# Antibody mutations at the interface with a YubB ferredoxin-like protein

The target is a YubB ferredoxin-like domain-containing protein from Bacteroidales.

Target sequence: MPNWCSTDYQIVGKRTEVQNLYNKFKKVIATDRSYEKDGTTFLPNSSWLGYVVKDILEIDPETEVIPCRGTIEWLQEELDIDEANDTASFQLMTETAWSDCRKLFFTLMEKYDVQIFFIAEELGCGIFQGNDGDGRYLTSRYIVDDFDEGMEYYSTFEEVAEILEKHTGKIVDDFKQAEKLIEDCELDEKIAIHEIEYVSLSDF

Starting antibody Fv, numbered sequentially along each chain: VH: EVQLVQSGAEVKKPGSSVKVSCKASGYNITKRFMHWVRQAPGQGLEWIGEIFPQRDYRNYNQKFKDRATLTVDKSTSTAYMELSSLRSEDTAVYYCARAYGPFFPGNVMLIWGQGTLVTVSS VL: DIQMTQSPSSVSASVGDRVTITCKASQGIDNGLAWYQQKPGKSPKLLIYAAGNRQSGVPSRFSDSGSGTDFTLTISSLQPEDFATYFCQQYFDRQYTFGGGTKVEIK

All structures and outcomes here are predictions rather than measurements, and real binding may differ.

## Heavy-chain CDR3 and the target's 149–153 strand

Step 1 makes heavy-chain R98T, replacing an arginine that hydrogen-bonds to the backbone of target Glu149. Computed binding goes down sharply, and the starting design remains the current lead. The variant cannot be placed reliably on the target; threonine is probably too short to reach that backbone.

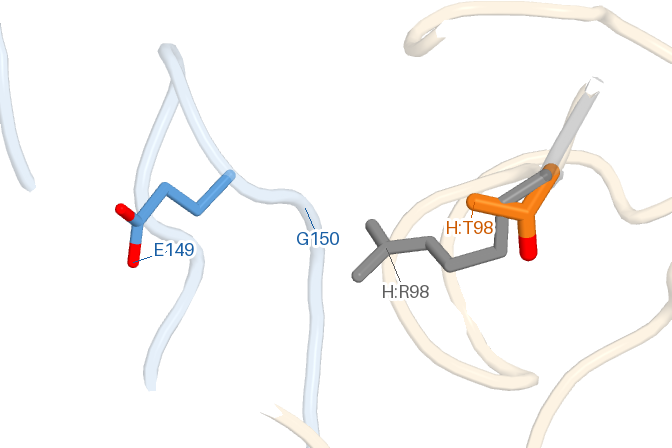
Heavy-chain R98T is overlaid on the earlier pose near target Glu149 and Gly150, with the old side chain gray, the new one orange and target residues blue. Each close-up shows one of several predicted models, with close polar atoms joined by dashes; the text goes by what most predictions agree on, which may be fewer bonds.

Step 2 combines heavy-chain Y100H, P102G and F103W. Tyr100 hydrogen-bonds to target Asp145 and pairs backbones with target Met151, while Pro102 and Phe103 rest on target Tyr153 and Met151, respectively. The variant comes out far behind in the prediction. Its binding geometry is uncertain, and the loss cannot be assigned to any one mutation.

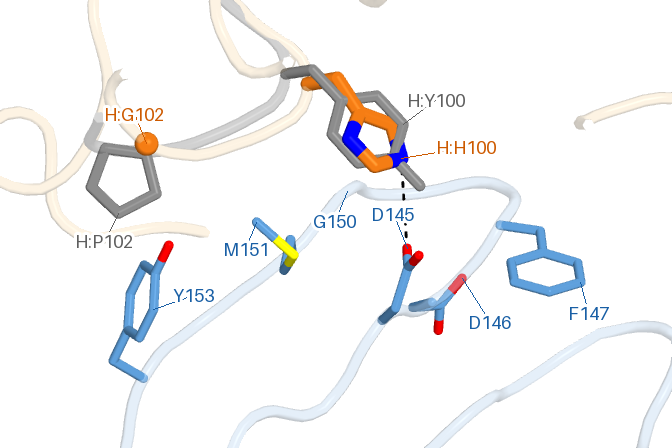
Heavy-chain Y100H and P102G are shown with target Asp145, Met151 and Tyr153.

Step 3 makes heavy-chain P102R, changing only the proline against target Tyr153. Computed binding goes up, and this variant becomes the current lead. Arg102 keeps the Tyr153 contact and adds a salt bridge to target Glu152. Heavy-chain Lys31 gains a hydrogen bond to the Tyr153 backbone, and heavy-chain Phe103 moves from target Met151 to Asp8 and Met93, so rearrangement may matter as much as charge.

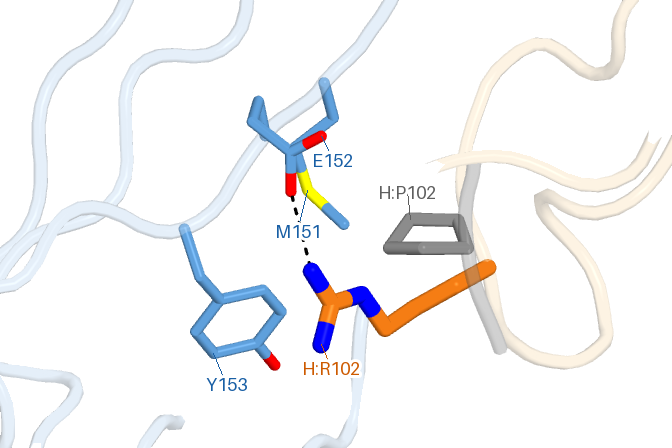
Heavy-chain P102R is shown beside target Met151, Glu152 and Tyr153.

Step 4 tries heavy-chain Y100R, where the tyrosine bonds to target Asp145 and lies against Phe147, Gly150 and Met151. The mutant falls behind the current lead in the prediction. Arginine keeps the backbone pairing and forms a salt bridge with Asp145, but the ring's packing is gone, suggesting that a charge pair cannot replace it.

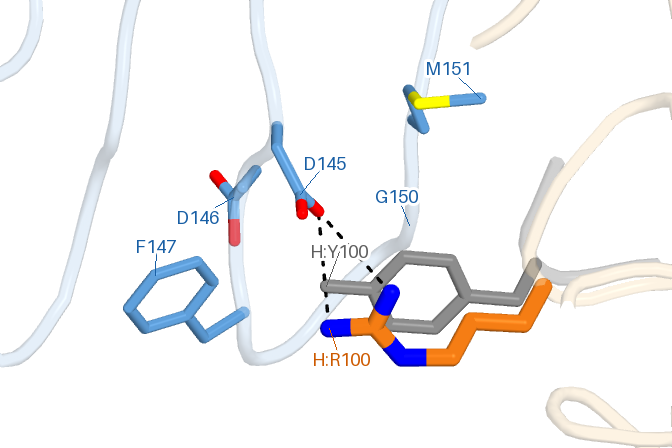
Heavy-chain Y100R is shown among target Asp145, Phe147, Gly150 and Met151.

## Light-chain loops and heavy-chain contacts with acidic residues

Step 5 combines light-chain N31F, S56M and R94Y. Asn31 has no stable partner, Ser56 touches target Phe147 and hydrogen-bonds to Asp148, and Arg94 forms a salt bridge with target Glu73. Computed binding drops steeply. No dependable complex emerges; losing polar partners for the target's acids is a plausible cause, though the mutations are not separated.

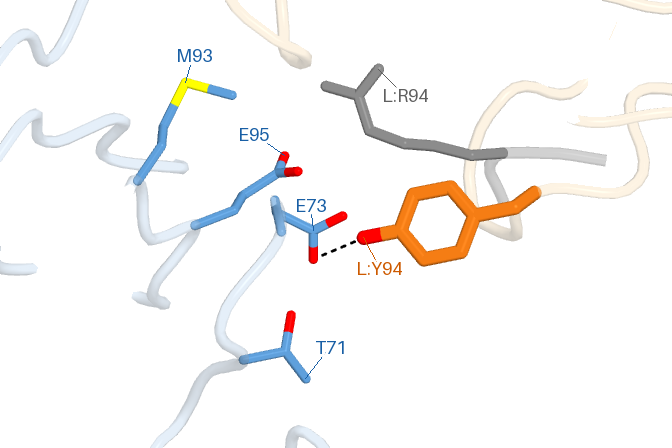
Light-chain R94Y is shown with target Thr71, Glu73, Met93 and Glu95.

Step 6 makes heavy-chain R102I, replacing the arginine that pairs with target Glu152 and leans on Tyr153. The prediction is essentially level, and the current lead keeps arginine. Isoleucine retains the Tyr153 contact without the salt bridge, which suggests that the charge is dispensable.

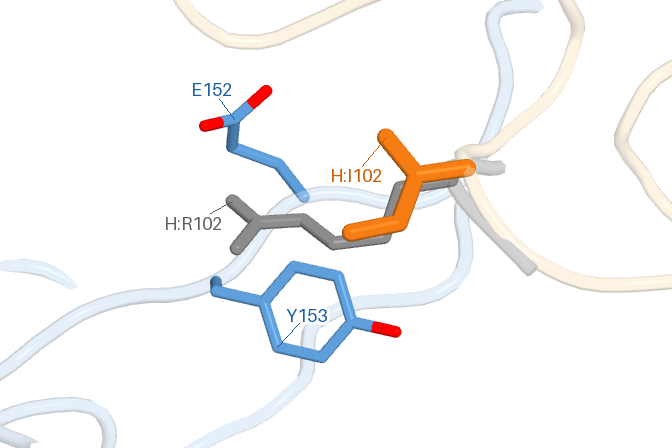
Heavy-chain R102I is shown beside target Glu152 and Tyr153.

Step 7 joins heavy-chain R32I and R98G with light-chain D30T. Arg32 engages target Glu152 and the Met151 backbone, Arg98 bonds to the target Glu149 backbone, and Asp30 bonds to target Trp4. This combination comes out far behind in the prediction. Its placement is unresolved, but removing both arginines from the same target strand could account for the loss.

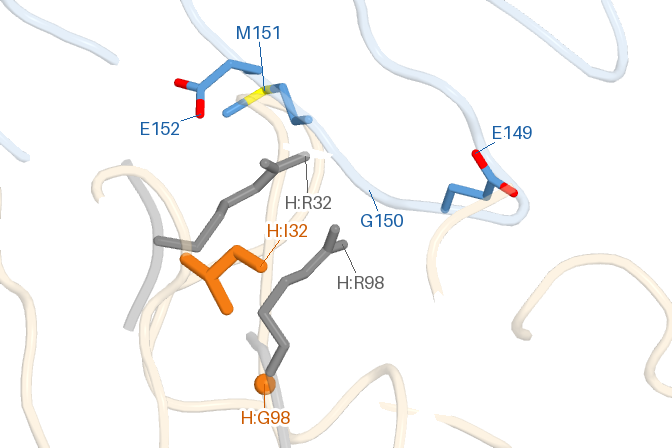
Heavy-chain R32I and R98G are overlaid on the earlier pose along target Glu149 to Glu152.

Step 8 brings together heavy-chain R55V and R102E and light-chain R94Y. These arginines form salt bridges with target Asp8, Glu152 and Glu73, respectively. Computed binding goes down by a wide margin, and the new contacts cannot be read with confidence. A more negative antibody probably suits this acidic surface poorly, although no single mutation is shown to be responsible.

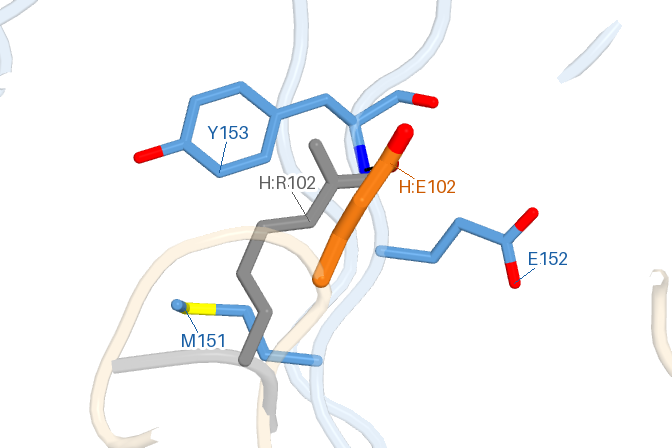
Heavy-chain R102E is shown near target Met151, Glu152 and Tyr153.

## The middle of heavy-chain CDR3

Step 9 makes heavy-chain R102Y, again at the arginine touching target Glu152 and Tyr153. The variant trails the current lead in the prediction. Tyrosine still meets Tyr153 and trades the salt bridge for a hydrogen bond to target Asp8. Because isoleucine gives up the same bridge at no evident cost, the contacts alone do not explain the decline.

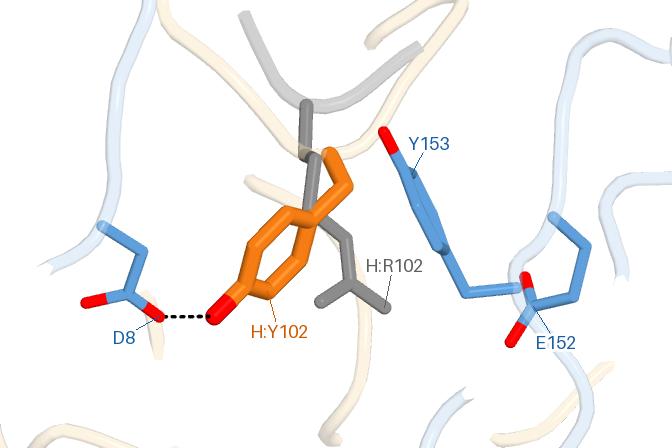
Heavy-chain R102Y is shown with target Asp8, Glu152 and Tyr153.

Step 10 introduces heavy-chain G101P at a glycine that only grazes target Met151. A large fall in computed binding follows, with no trustworthy placement. Proline restricts the backbone and may distort the pairing between neighbouring heavy-chain Tyr100 and the target strand.

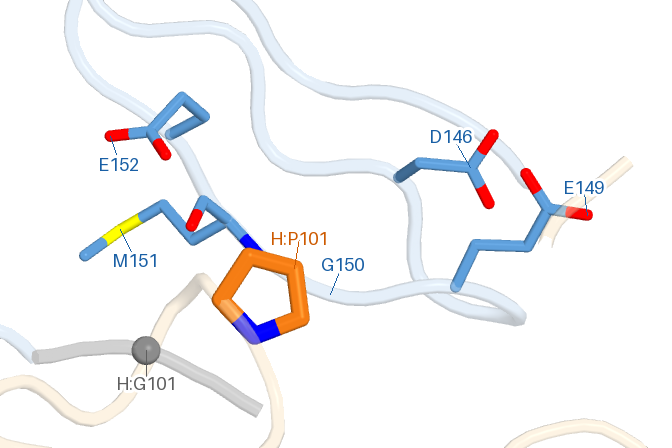
Heavy-chain G101P is overlaid on the earlier pose near target Gly150, Met151 and Glu152.

Step 11 combines heavy-chain P53A, F103H and G106L. Pro53 makes no lasting contact, Phe103 sits against target Ser6, Asp8, Met93, Glu121 and Tyr153, and Gly106 just brushes target Leu123. The variant comes out ahead in the prediction, and all three mutations enter the current lead. His103 hydrogen-bonds to target Glu121, Leu106 nestles against target Leu123 and Met151, and Ala53 still has no stable partner. Both a polar ring beside an acid and added hydrophobic contact could help, but their contributions are not isolated.

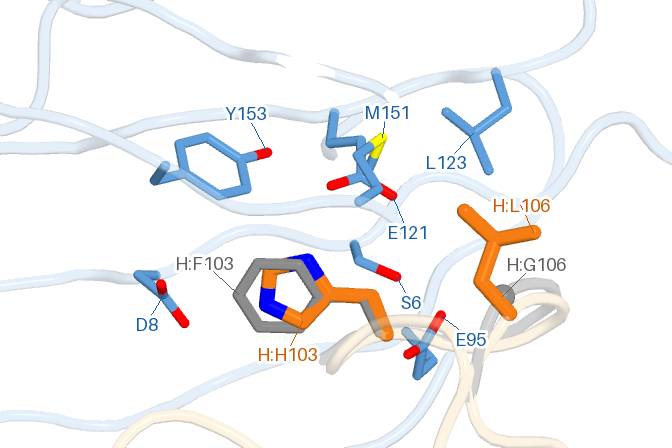
Heavy-chain F103H and G106L are shown with target Ser6, Asp8, Glu121, Leu123 and Met151.

Step 12 makes heavy-chain K31R, Y100R and V108F. Lys31 touches target Glu152 and bonds to the Tyr153 backbone, Tyr100 covers target Asp145, Gly150 and Met151, and Val108 has no consistent contact. Computed binding falls a long way. Arg31 and Arg100 form salt bridges with target Glu152 and Asp145, respectively, while Phe108 finds no partner. The Lys31 hydrogen bond and the tyrosine's packing are lost; given step 4, Y100R likely explains part of the drop.

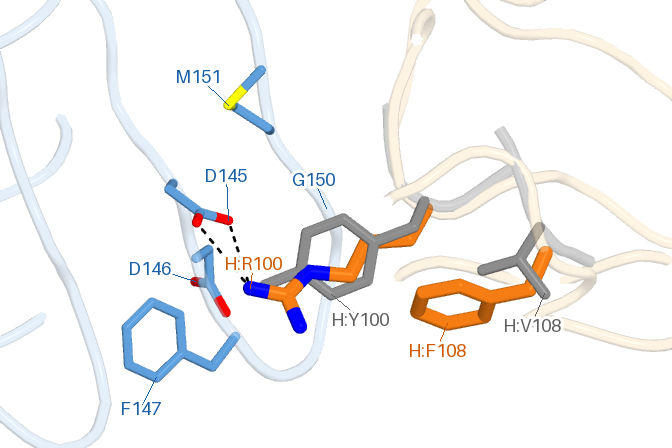
Heavy-chain Y100R and V108F are shown with target Asp145, Phe147 and Met151.

## The target's 147–149 segment and the heavy-chain CDR3 tip

Step 13 combines heavy-chain L106G and L110T with light-chain Q55Y. Leu106 contacts target Leu123 and Met151, Leu110 lies against target Glu149, and Gln55 bonds to the target Phe147 backbone. The prediction puts this variant far behind, without a well-defined complex. Earlier leads tolerate Gly106, so that reversion is unlikely to be the whole cause.

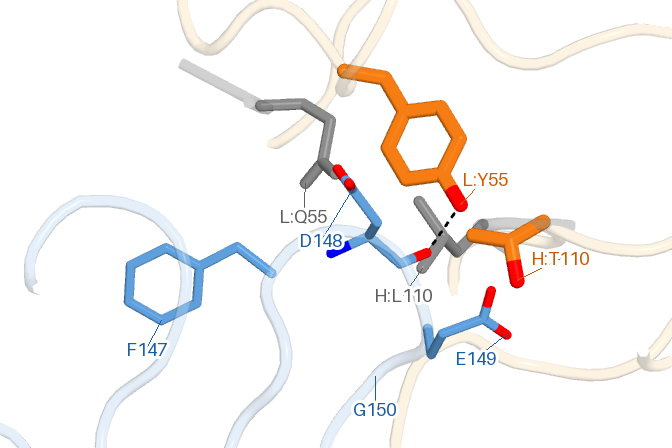
Light-chain Q55Y and heavy-chain L110T are shown along target Phe147 to Gly150.

Step 14 makes heavy-chain P105G, at a proline in faint contact with target Leu123. Computed binding hardly moves, and the current lead keeps proline. Glycine only skims target Glu95, while heavy-chain Phe104 leaves target Trp4 for Glu73 and Met93. Gains and losses around the loop may cancel.

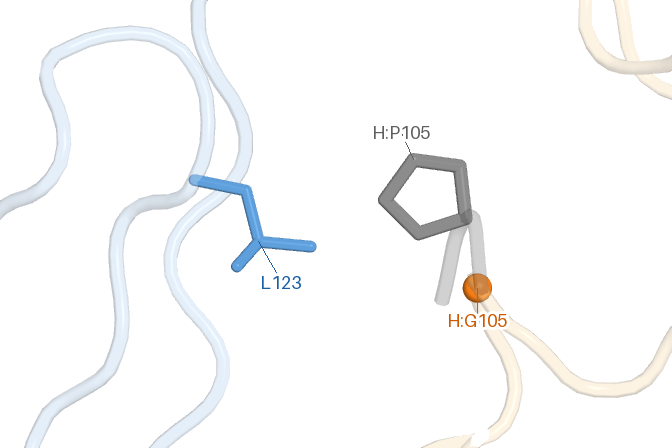
Heavy-chain P105G is shown near target Leu123.

Step 15 tries light-chain S56H, where serine touches target Phe147 and hydrogen-bonds to Asp148. The two designs roughly tie in the prediction, so serine stays. Histidine preserves those contacts and adds a hydrogen bond to the target Glu189 backbone, which apparently contributes little.

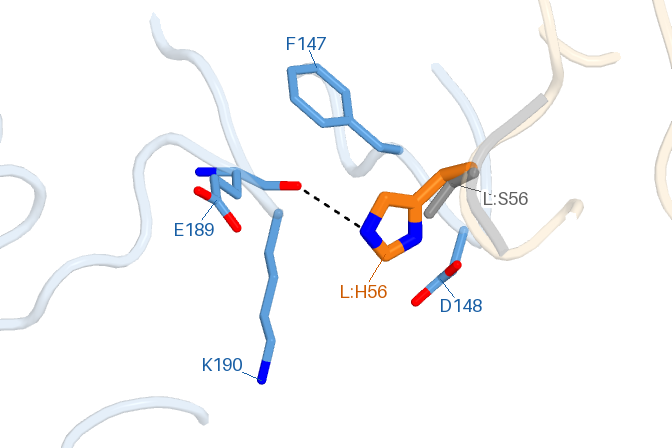
Light-chain S56H is shown with target Phe147, Asp148 and Glu189.

Step 16 makes heavy-chain R98Y, at the arginine bonded to the target Glu149 backbone. Computed binding goes down heavily. Tyrosine also bonds to that backbone, but the antibody shifts, and heavy-chain Val2, Lys31 and His103 lose their hydrogen bonds to target Glu149, Tyr153 and Glu121. Together with step 1, this suggests that arginine's shape or charge matters beyond the bond itself.

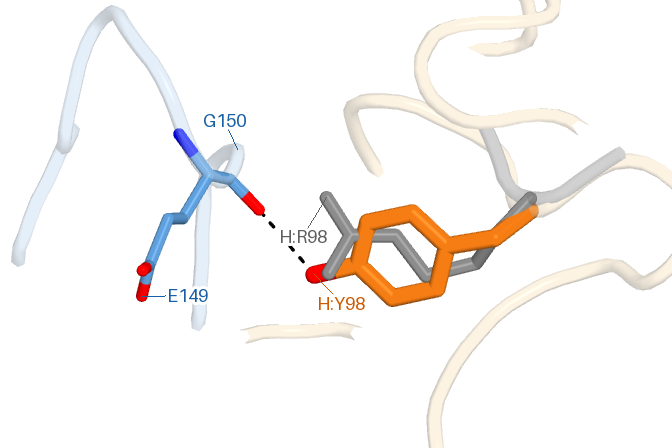
Heavy-chain R98Y is shown beside target Glu149 and Gly150.

Step 17 introduces heavy-chain F104P, replacing a ring that rests on target Trp4. The mutant comes out ahead in the prediction and becomes the current lead. Pro104 settles against target Met93 and Glu95, heavy-chain Pro105 also reaches Glu95, and heavy-chain His103 gains a hydrogen bond to target Asp8. Light-chain contacts with Trp4 disappear. Proline may hold the loop tip in a shape that better fits the target's strands.

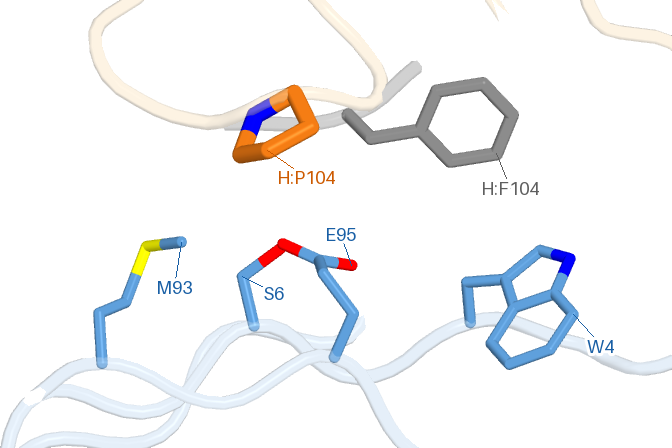
Heavy-chain F104P is shown with target Trp4, Ser6, Met93 and Glu95.

## The whole interface

The best design overall carries heavy-chain P53A, P102R, F103H, F104P and G106L, with the light chain unchanged. Its computed binding is far above that of the starting design, and its interface is predicted with confidence.

Final design: VH: EVQLVQSGAEVKKPGSSVKVSCKASGYNITKRFMHWVRQAPGQGLEWIGEIFAQRDYRNYNQKFKDRATLTVDKSTSTAYMELSSLRSEDTAVYYCARAYGRHPPLNVMLIWGQGTLVTVSS VL: DIQMTQSPSSVSASVGDRVTITCKASQGIDNGLAWYQQKPGKSPKLLIYAAGNRQSGVPSRFSDSGSGTDFTLTISSLQPEDFATYFCQQYFDRQYTFGGGTKVEIK

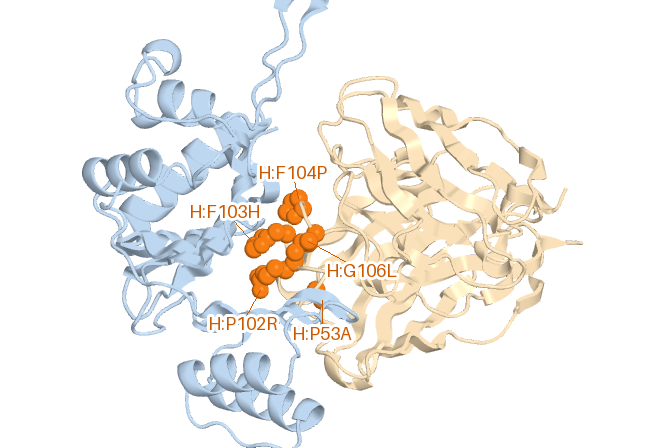
The final complex is shown with the target pale blue, the antibody pale orange and side chains that differ from the start as orange spheres.

The predictions favor an antibody anchored along target Asp145 to Tyr153. The clearest heavy-chain preferences are arginine at 98 to reach the target backbone, tyrosine at 100 to combine packing with hydrogen bonding, and glycine over proline at 101. Heavy-chain Arg32 and light-chain Gln55 add polar contacts, though neither is tested alone. Heavy-chain position 102 accepts arginine or isoleucine against target Tyr153, and light-chain position 56 accepts serine or histidine beside target Asp148.

At the heavy-chain CDR3 tip, the predictions favor proline at 104 against target Met93 and Glu95. They also favor, as part of a combined change, histidine at 103 near target Asp8 and Glu121 and leucine at 106 against target Leu123 and Met151. They disfavor replacing heavy-chain Arg98, trading the Tyr100 ring for a salt bridge, putting tyrosine at heavy-chain position 102, and removing several polar partners of this acidic surface at once.